# Side-chain requirements of a nanobody designed against a RelE/ParE family toxin

Target, a type II toxin-antitoxin system RelE/ParE family toxin from Azospirillaceae: MEVIFAPAAIADLIAIRNYIGHFNPAAARRMALRLRSATQSLADLPDRGRLRRDGARELVAVHPYVIVYDVTPPRVTILRVWHGAQNRP

Starting binder, a 122-residue nanobody: QVQLVESGGGLVQPGGSLRLSCAASGFISGLLFMGWYRQAPGKQRELVARFFSNGSTLYADSVKGRFTISGDNAKNTVYLQMNSLKPEDTAVYYCNARRPSPRRPYTLDNYWGQGTQVTVSS

Residues are numbered sequentially along each chain, without an antibody numbering scheme. The site consists mainly of the target's strands and adjoining loops, with a short stretch of helix at Pro7 and Ala8. It mixes nonpolar residues (Ile4, Leu79, Trp82) with charged ones (Arg52, Asp54, Asp70, Arg75, Arg80). In the starting complex, the binder's CDR2 lies over target Ile4, Pro7 and Arg75, its CDR1 touches target Leu79, and its CDR3 runs past target Arg52, Asp54 and Trp82.

All structures and binding outcomes here are predicted by a computer model, and none is measured. Each variant is compared with the baseline, the best design up to that point, and edited residues always belong to the binder.

1. With glycine in place of Leu32 in CDR1 and alanine in place of Thr107 in CDR3, predicted affinity is much lower. Both original residues only graze the target, yet the model cannot place the variant with confidence. Such light contacts do not explain the loss, although glycine may loosen CDR1. The starting design remains the baseline.

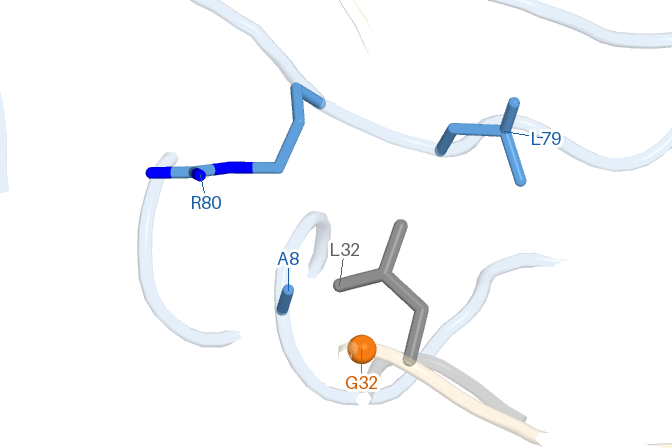
Glycine in place of Leu32 near target Ala8, Leu79 and Arg80, with the old side chain gray, the new one orange and target residues blue. Throughout, dashed lines are the polar contacts of just the one model drawn; a bond that most other predictions lack is treated as absent in the text.

2. Tyrosine in place of both Phe33 in CDR1 and Leu58 in CDR2 is predicted to diminish binding greatly. In the baseline, Phe33 rests on target Leu79, and Leu58 on target Ile4 and Arg75. No reliable complex emerges for the variant. An added hydroxyl at 33 or extra bulk at 58 could be responsible, and neither edit is kept.

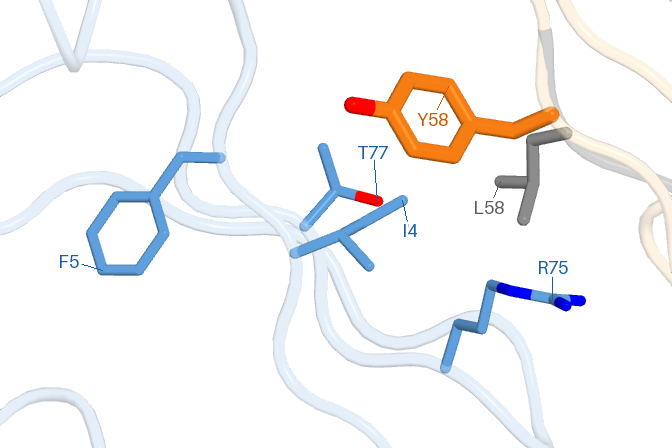
Tyrosine in place of Leu58, with target Ile4, Arg75 and Thr77.

3. Serine in place of Thr107 leaves computed binding essentially unchanged. Both side chains just brush target Arg52, Asp54 and Trp82, so the threonine's methyl group seems to contribute little. The baseline keeps threonine.

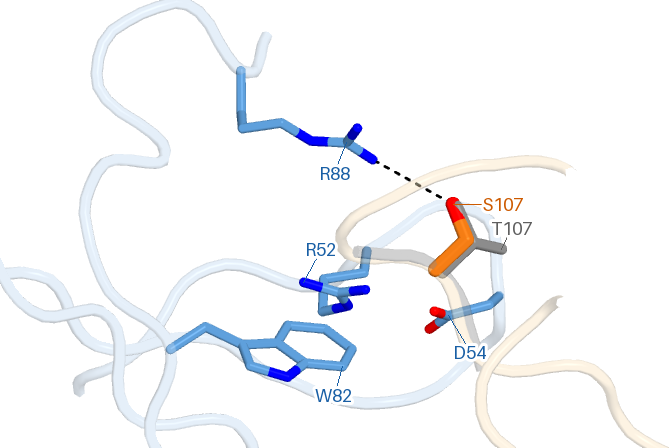
Serine in place of Thr107, with target Arg52, Asp54 and Trp82.

4. Computed binding goes down sharply with glycine in place of Tyr106 and phenylalanine in place of Leu108, both in CDR3. Tyr106 lies against target Trp82 and hydrogen-bonds to target Gln86, while Leu108 covers target Leu79 and Trp82. The variant has no dependable binding geometry, perhaps because both contacts with the tryptophan are altered at once. It is set aside.

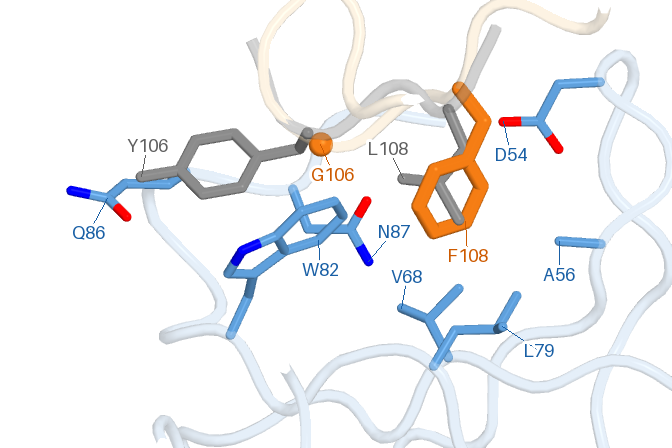
Glycine in place of Tyr106 and phenylalanine in place of Leu108, with target Leu79, Trp82 and Gln86.

5. Arginine in place of Tyr106 is predicted to boost binding. It keeps the backbone hydrogen bond to target Arg52 and, being long, still lies against target Trp82, although the contacts with target Gln86 go. Elsewhere, binder Asp61 meets target Pro74, and binder Arg104 no longer sits near the like charge of target Arg53. The gain may come from these indirect changes. Arg106 enters the baseline.

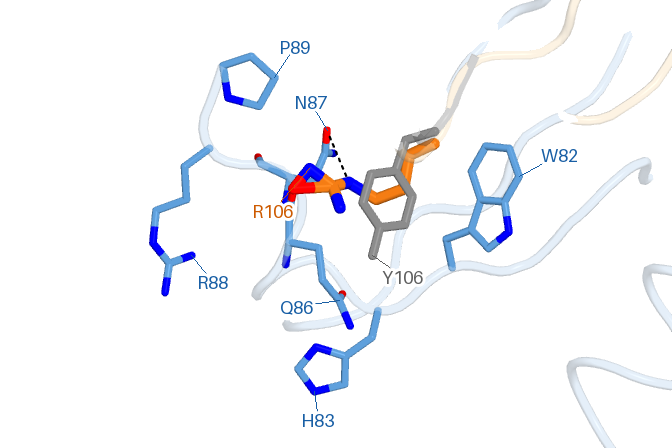
Arginine in place of Tyr106, with target Trp82, His83 and Gln86.

6. With aspartate in place of Leu58 and valine in place of Thr107, predicted affinity is higher. Asp58 trades nonpolar contact with target Ile4 and Arg75 for a salt bridge to that arginine, and Val107 reaches target Pro89. Binder Leu32 now leans on target Leu79, Tyr37 replaces Leu47 against target Thr72, and Leu47 forms a backbone hydrogen bond with target Pro73. Binder Arg50 loses its salt bridge to target Asp70. Either edit could account for the gain, and both are carried forward.

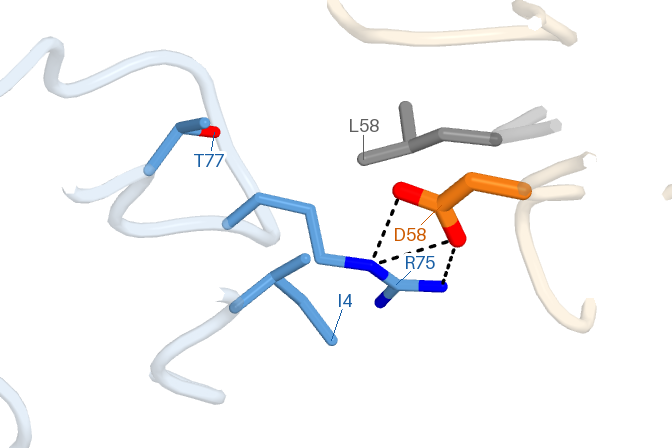
Aspartate in place of Leu58, with target Ile4, Arg75 and Thr77.

7. A variant with glycine in place of Arg106 and phenylalanine in place of Leu108 is less likely to bind, by the model. Glycine retains the backbone bond to target Arg52 but loses contact with target Trp82, His83 and Gln86. Phe108 extends the leucine's footprint to target Val68 and Arg80, while binder Phe33 leaves target Leu79. The broader contact apparently cannot make up for these losses, and the baseline stands.

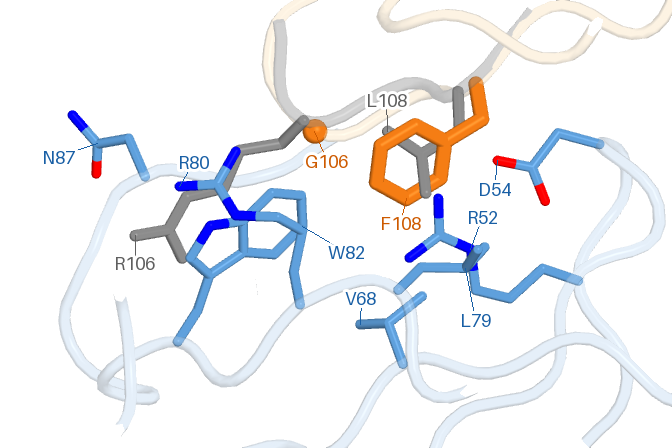
Glycine in place of Arg106 and phenylalanine in place of Leu108, with target Val68, Leu79, Arg80 and Trp82.

8. Glycine in place of Arg106, on its own, is predicted to diminish binding greatly. Again only its backbone bond to target Arg52 survives, which suggests that a side chain against target Trp82 matters. Since the drop exceeds that of variant 7, Phe108 seems to compensate partly when position 106 is bare. Arginine stays.

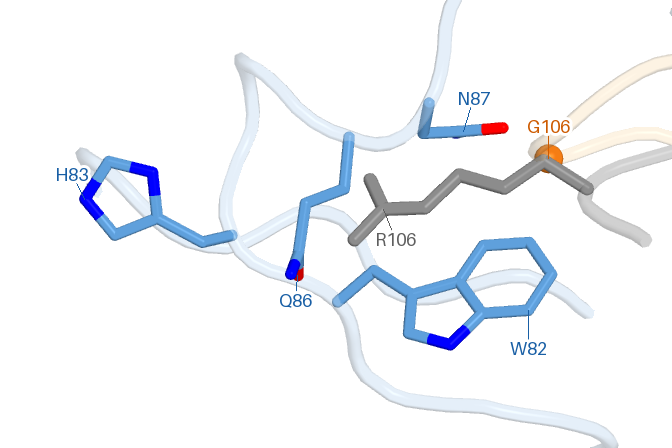
Glycine in place of Arg106, with target Trp82, His83 and Gln86.

9. Lysine in place of Arg50 in CDR2, together with arginine in place of Leu108, makes predicted affinity much lower. Arg50 rests on target Thr77 and hydrogen-bonds to it, despite the nearby positive charge of target Arg75. Lysine has fewer hydrogen-bond donors, and arginine at 108 would bring charge to the nonpolar patch of target Leu79 and Trp82. The model finds no convincing complex, so both explanations are tentative. The edits are dropped.

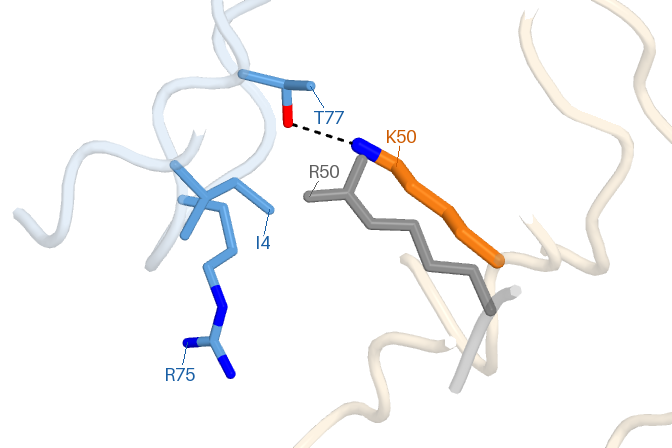
Lysine in place of Arg50, with target Ile4, Arg75 and Thr77.

10. With lysine in place of Phe33 and tyrosine in place of Asn54 in CDR2, the binder is far less likely to bind, by the model. The original residues touch target Leu79 and Pro7, respectively, and the variant's placement is uncertain. Lysine may be a poor partner for the leucine, or tyrosine may crowd the proline. Neither is retained.

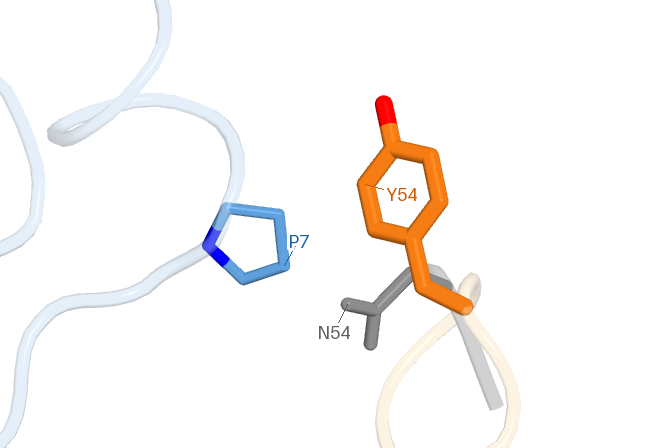
Tyrosine in place of Asn54 beside target Pro7, with the variant superposed on the baseline's pose.

11. Computed binding goes up with aspartate in place of Pro100 in CDR3 and isoleucine in place of Leu108. The proline has no lasting contact, whereas Asp100 forms a salt bridge with target Arg80. Ile108 preserves the leucine's backbone bond to target Asp54 and its contact with target Leu79 and Trp82. The new charge pair is a plausible cause, but isoleucine's shape may also help. Both edits join the baseline.

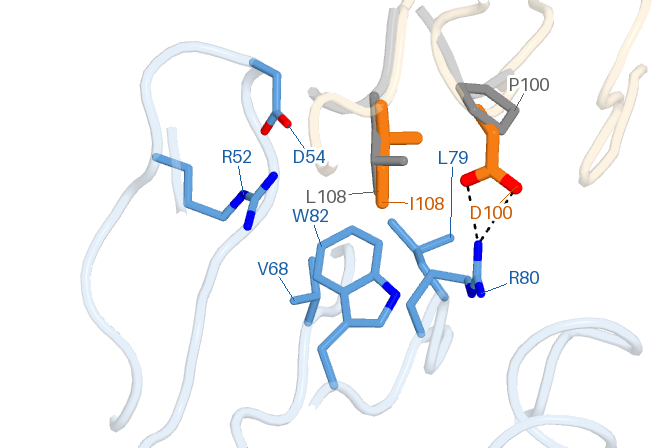
Aspartate in place of Pro100 and isoleucine in place of Leu108, with target Leu79, Arg80 and Trp82.

12. Aspartate in place of Arg98 in CDR3 and glutamine in place of Arg106 are together predicted to diminish binding severely. Arg98 hydrogen-bonds to the backbone of target Asp54 and pairs with target Asp70, whereas Asp98 loses both interactions and faces Asp70 with a like charge. Gln106 keeps the arginine's contacts and adds target Gln86 and Asn87. Charge reversal at 98 is thus the likelier cause, though it is not isolated. The baseline is unchanged.

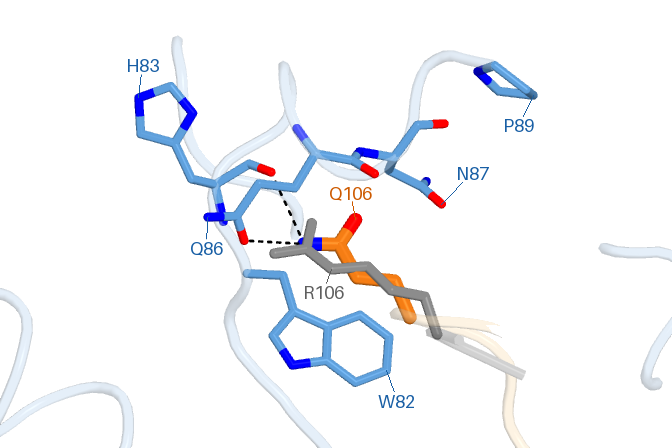
Glutamine in place of Arg106, with target Trp82, His83, Gln86 and Asn87.

13. Predicted affinity is lower with histidine in place of both Phe52 in CDR2 and Arg106. Phe52 spans target Ile4, Ala6 and Pro7, but the smaller, more polar histidine touches only Pro7. His106 still meets target Trp82 while losing the hydrogen bond to the backbone of target His83. Either loss may matter, and the variant is discarded.

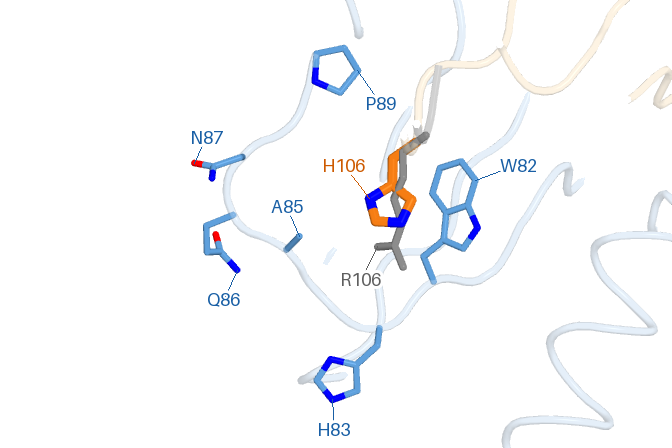
Histidine in place of Arg106, with target Trp82, His83 and Gln86.

14. Tyrosine in place of Arg106, restoring the starting residue, makes no appreciable difference to computed binding. It exchanges the bond to target His83 for one to target Gln86 and still covers target Trp82. Arginine's advantage in variant 5 therefore seems to depend on the rest of the binder, and positive charge here appears dispensable. The baseline keeps Arg106.

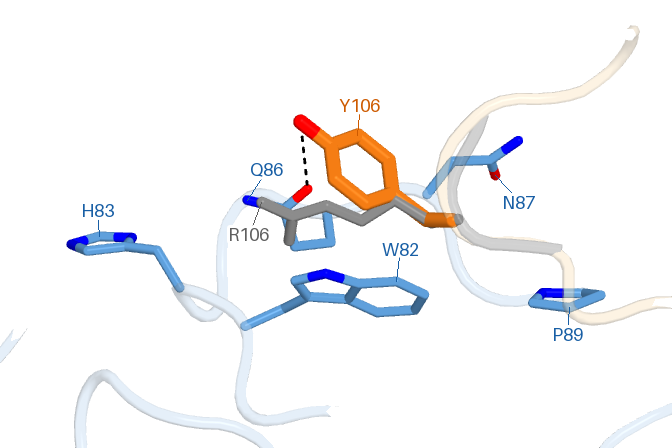
Tyrosine in place of Arg106, with target Trp82, His83 and Gln86.

15. With serine in place of Ile108, computed binding goes down steeply. Serine keeps the backbone bond to target Asp54 and adds another hydrogen bond to it, but no longer covers target Leu79 and Trp82. Binder Arg106 also loses its bond to target His83. A small polar group evidently cannot replace the nonpolar contact, and isoleucine remains.

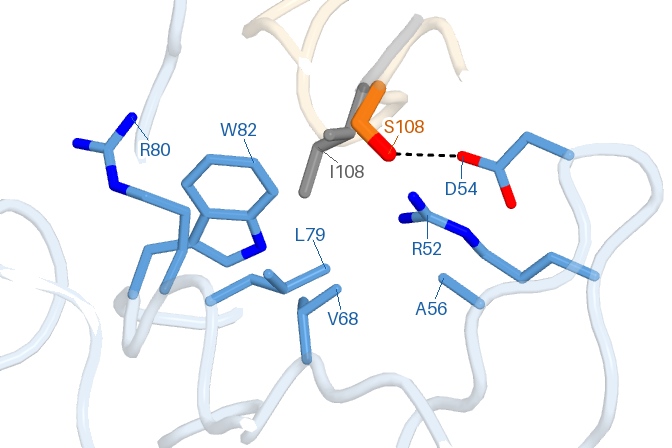
Serine in place of Ile108, with target Asp54, Leu79 and Trp82.

16. Glycine in place of Asp58 and leucine in place of Arg98 make the design much less likely to bind, by the model. Gly58 makes no persistent contact, so its salt bridge to target Arg75 disappears. Leu98 touches target Asp70 and Leu79 but cannot supply the arginine's polar bonds. Binder Arg50 takes over the pairing with target Asp70, apparently without offsetting the losses. Neither edit is adopted.

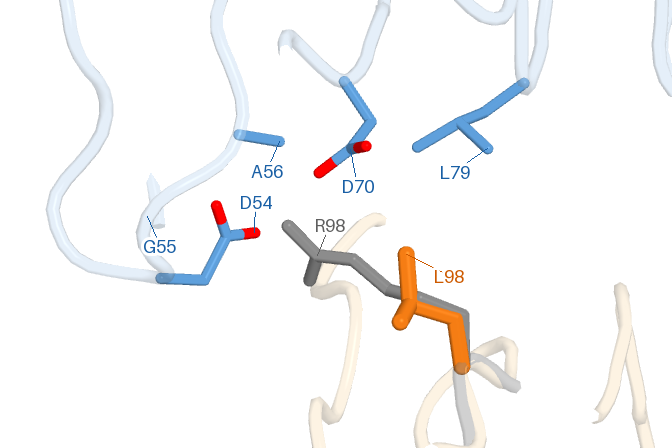
Leucine in place of Arg98, with target Asp54, Asp70 and Leu79.

17. Methionine in place of Ile108 is predicted to diminish binding. It keeps the isoleucine's contacts and also reaches target Arg80, but at target Leu79 binder Phe33 loses contact as binder Arg98 gains it. The longer, more flexible chain may fit less snugly than a compact branched one. The baseline holds.

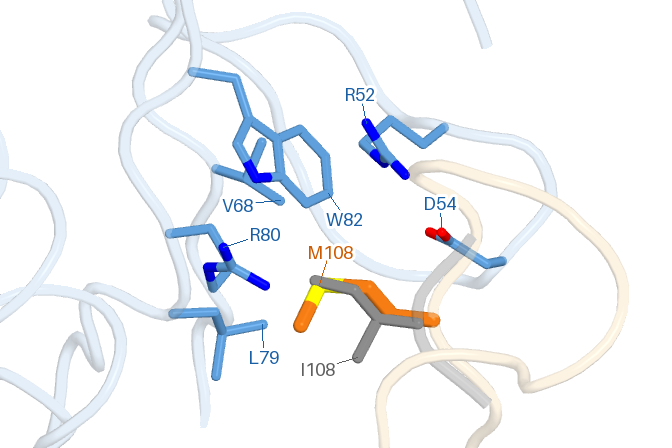
Methionine in place of Ile108, with target Leu79, Arg80 and Trp82.

18. With leucine in place of Asp58, another return to a starting residue, predicted affinity is lower. Nonpolar contact with target Ile4 and Arg75 replaces the salt bridge. Binder Arg50 pairs with target Asp70 again, while binder Leu32 leaves target Leu79 and binder Leu47 loses its backbone bond to target Pro73. This single edit supports a role for aspartate in the gain of variant 6, and Asp58 is retained.

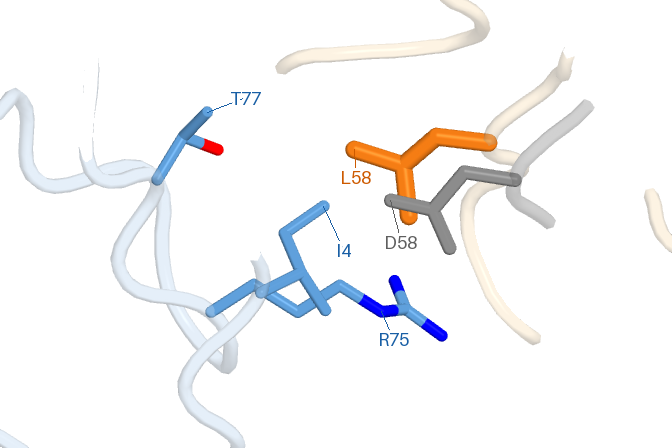
Leucine in place of Asp58, with target Ile4, Arg75 and Thr77.

19. Computed binding goes down with serine in place of Asp58 and phenylalanine in place of Ile108. Ser58 only skims target Ile4 and forfeits the salt bridge to target Arg75. Phe108 spreads onto target Asp54, Ala56, Val68 and Arg80, yet the binder loses the same contacts at Leu32 and Leu47 as in variant 18. The missing aspartate could explain the decline, leaving phenylalanine's own effect unresolved. The baseline is kept.

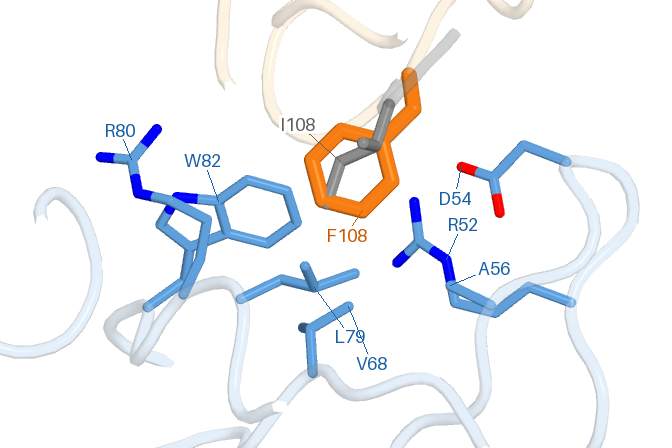
Phenylalanine in place of Ile108, with target Ala56, Val68, Leu79 and Trp82.

The best design overall is variant 11, which carries Asp58, Asp100, Arg106, Val107 and Ile108. Its interface is modelled with confidence, and its predicted affinity is far higher than that of the starting design.

Final binder: QVQLVESGGGLVQPGGSLRLSCAASGFISGLLFMGWYRQAPGKQRELVARFFSNGSTDYADSVKGRFTISGDNAKNTVYLQMNSLKPEDTAVYYCNARRDSPRRPRVIDNYWGQGTQVTVSS

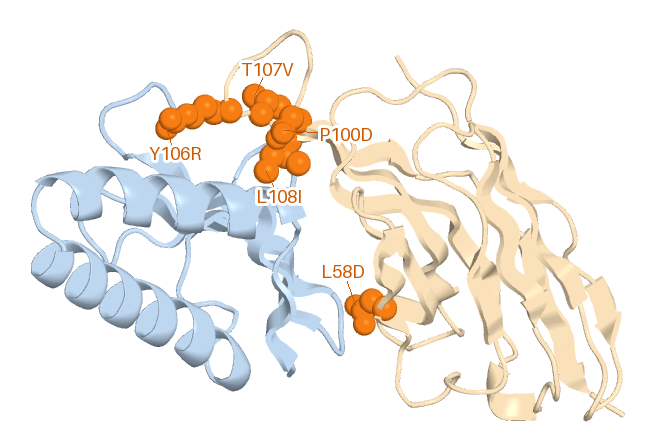
The final complex, with the target pale blue, the binder pale orange and side chains that differ from the start as orange spheres.

Against this target, the predictions favor nonpolar cover for Leu79 and Trp82, flanked by complementary charges. At binder position 108 they favor a branched aliphatic residue, isoleucine or leucine, and at 106 a large side chain, arginine or tyrosine, that lies against the tryptophan. The backbones of these two positions also bond to target Asp54 and Arg52, respectively. Aspartate at binder position 58, facing target Arg75, is the best-supported charge pair.

Other preferences rest on combined edits and are less certain. They include binder Arg98 opposite target Asp70, Asp100 opposite target Arg80, Val107 against target Pro89 and Arg50 on target Thr77, along with Phe33 on target Leu79 and Phe52 over target Ile4, Ala6 and Pro7.

The predictions argue against glycine at binder position 106, serine or methionine at 108, removal of the acid at 58 and, probably, negative charge at 98. They also caution against pursuing a wider footprint for its own sake, since an added contact can come at the expense of another nearby.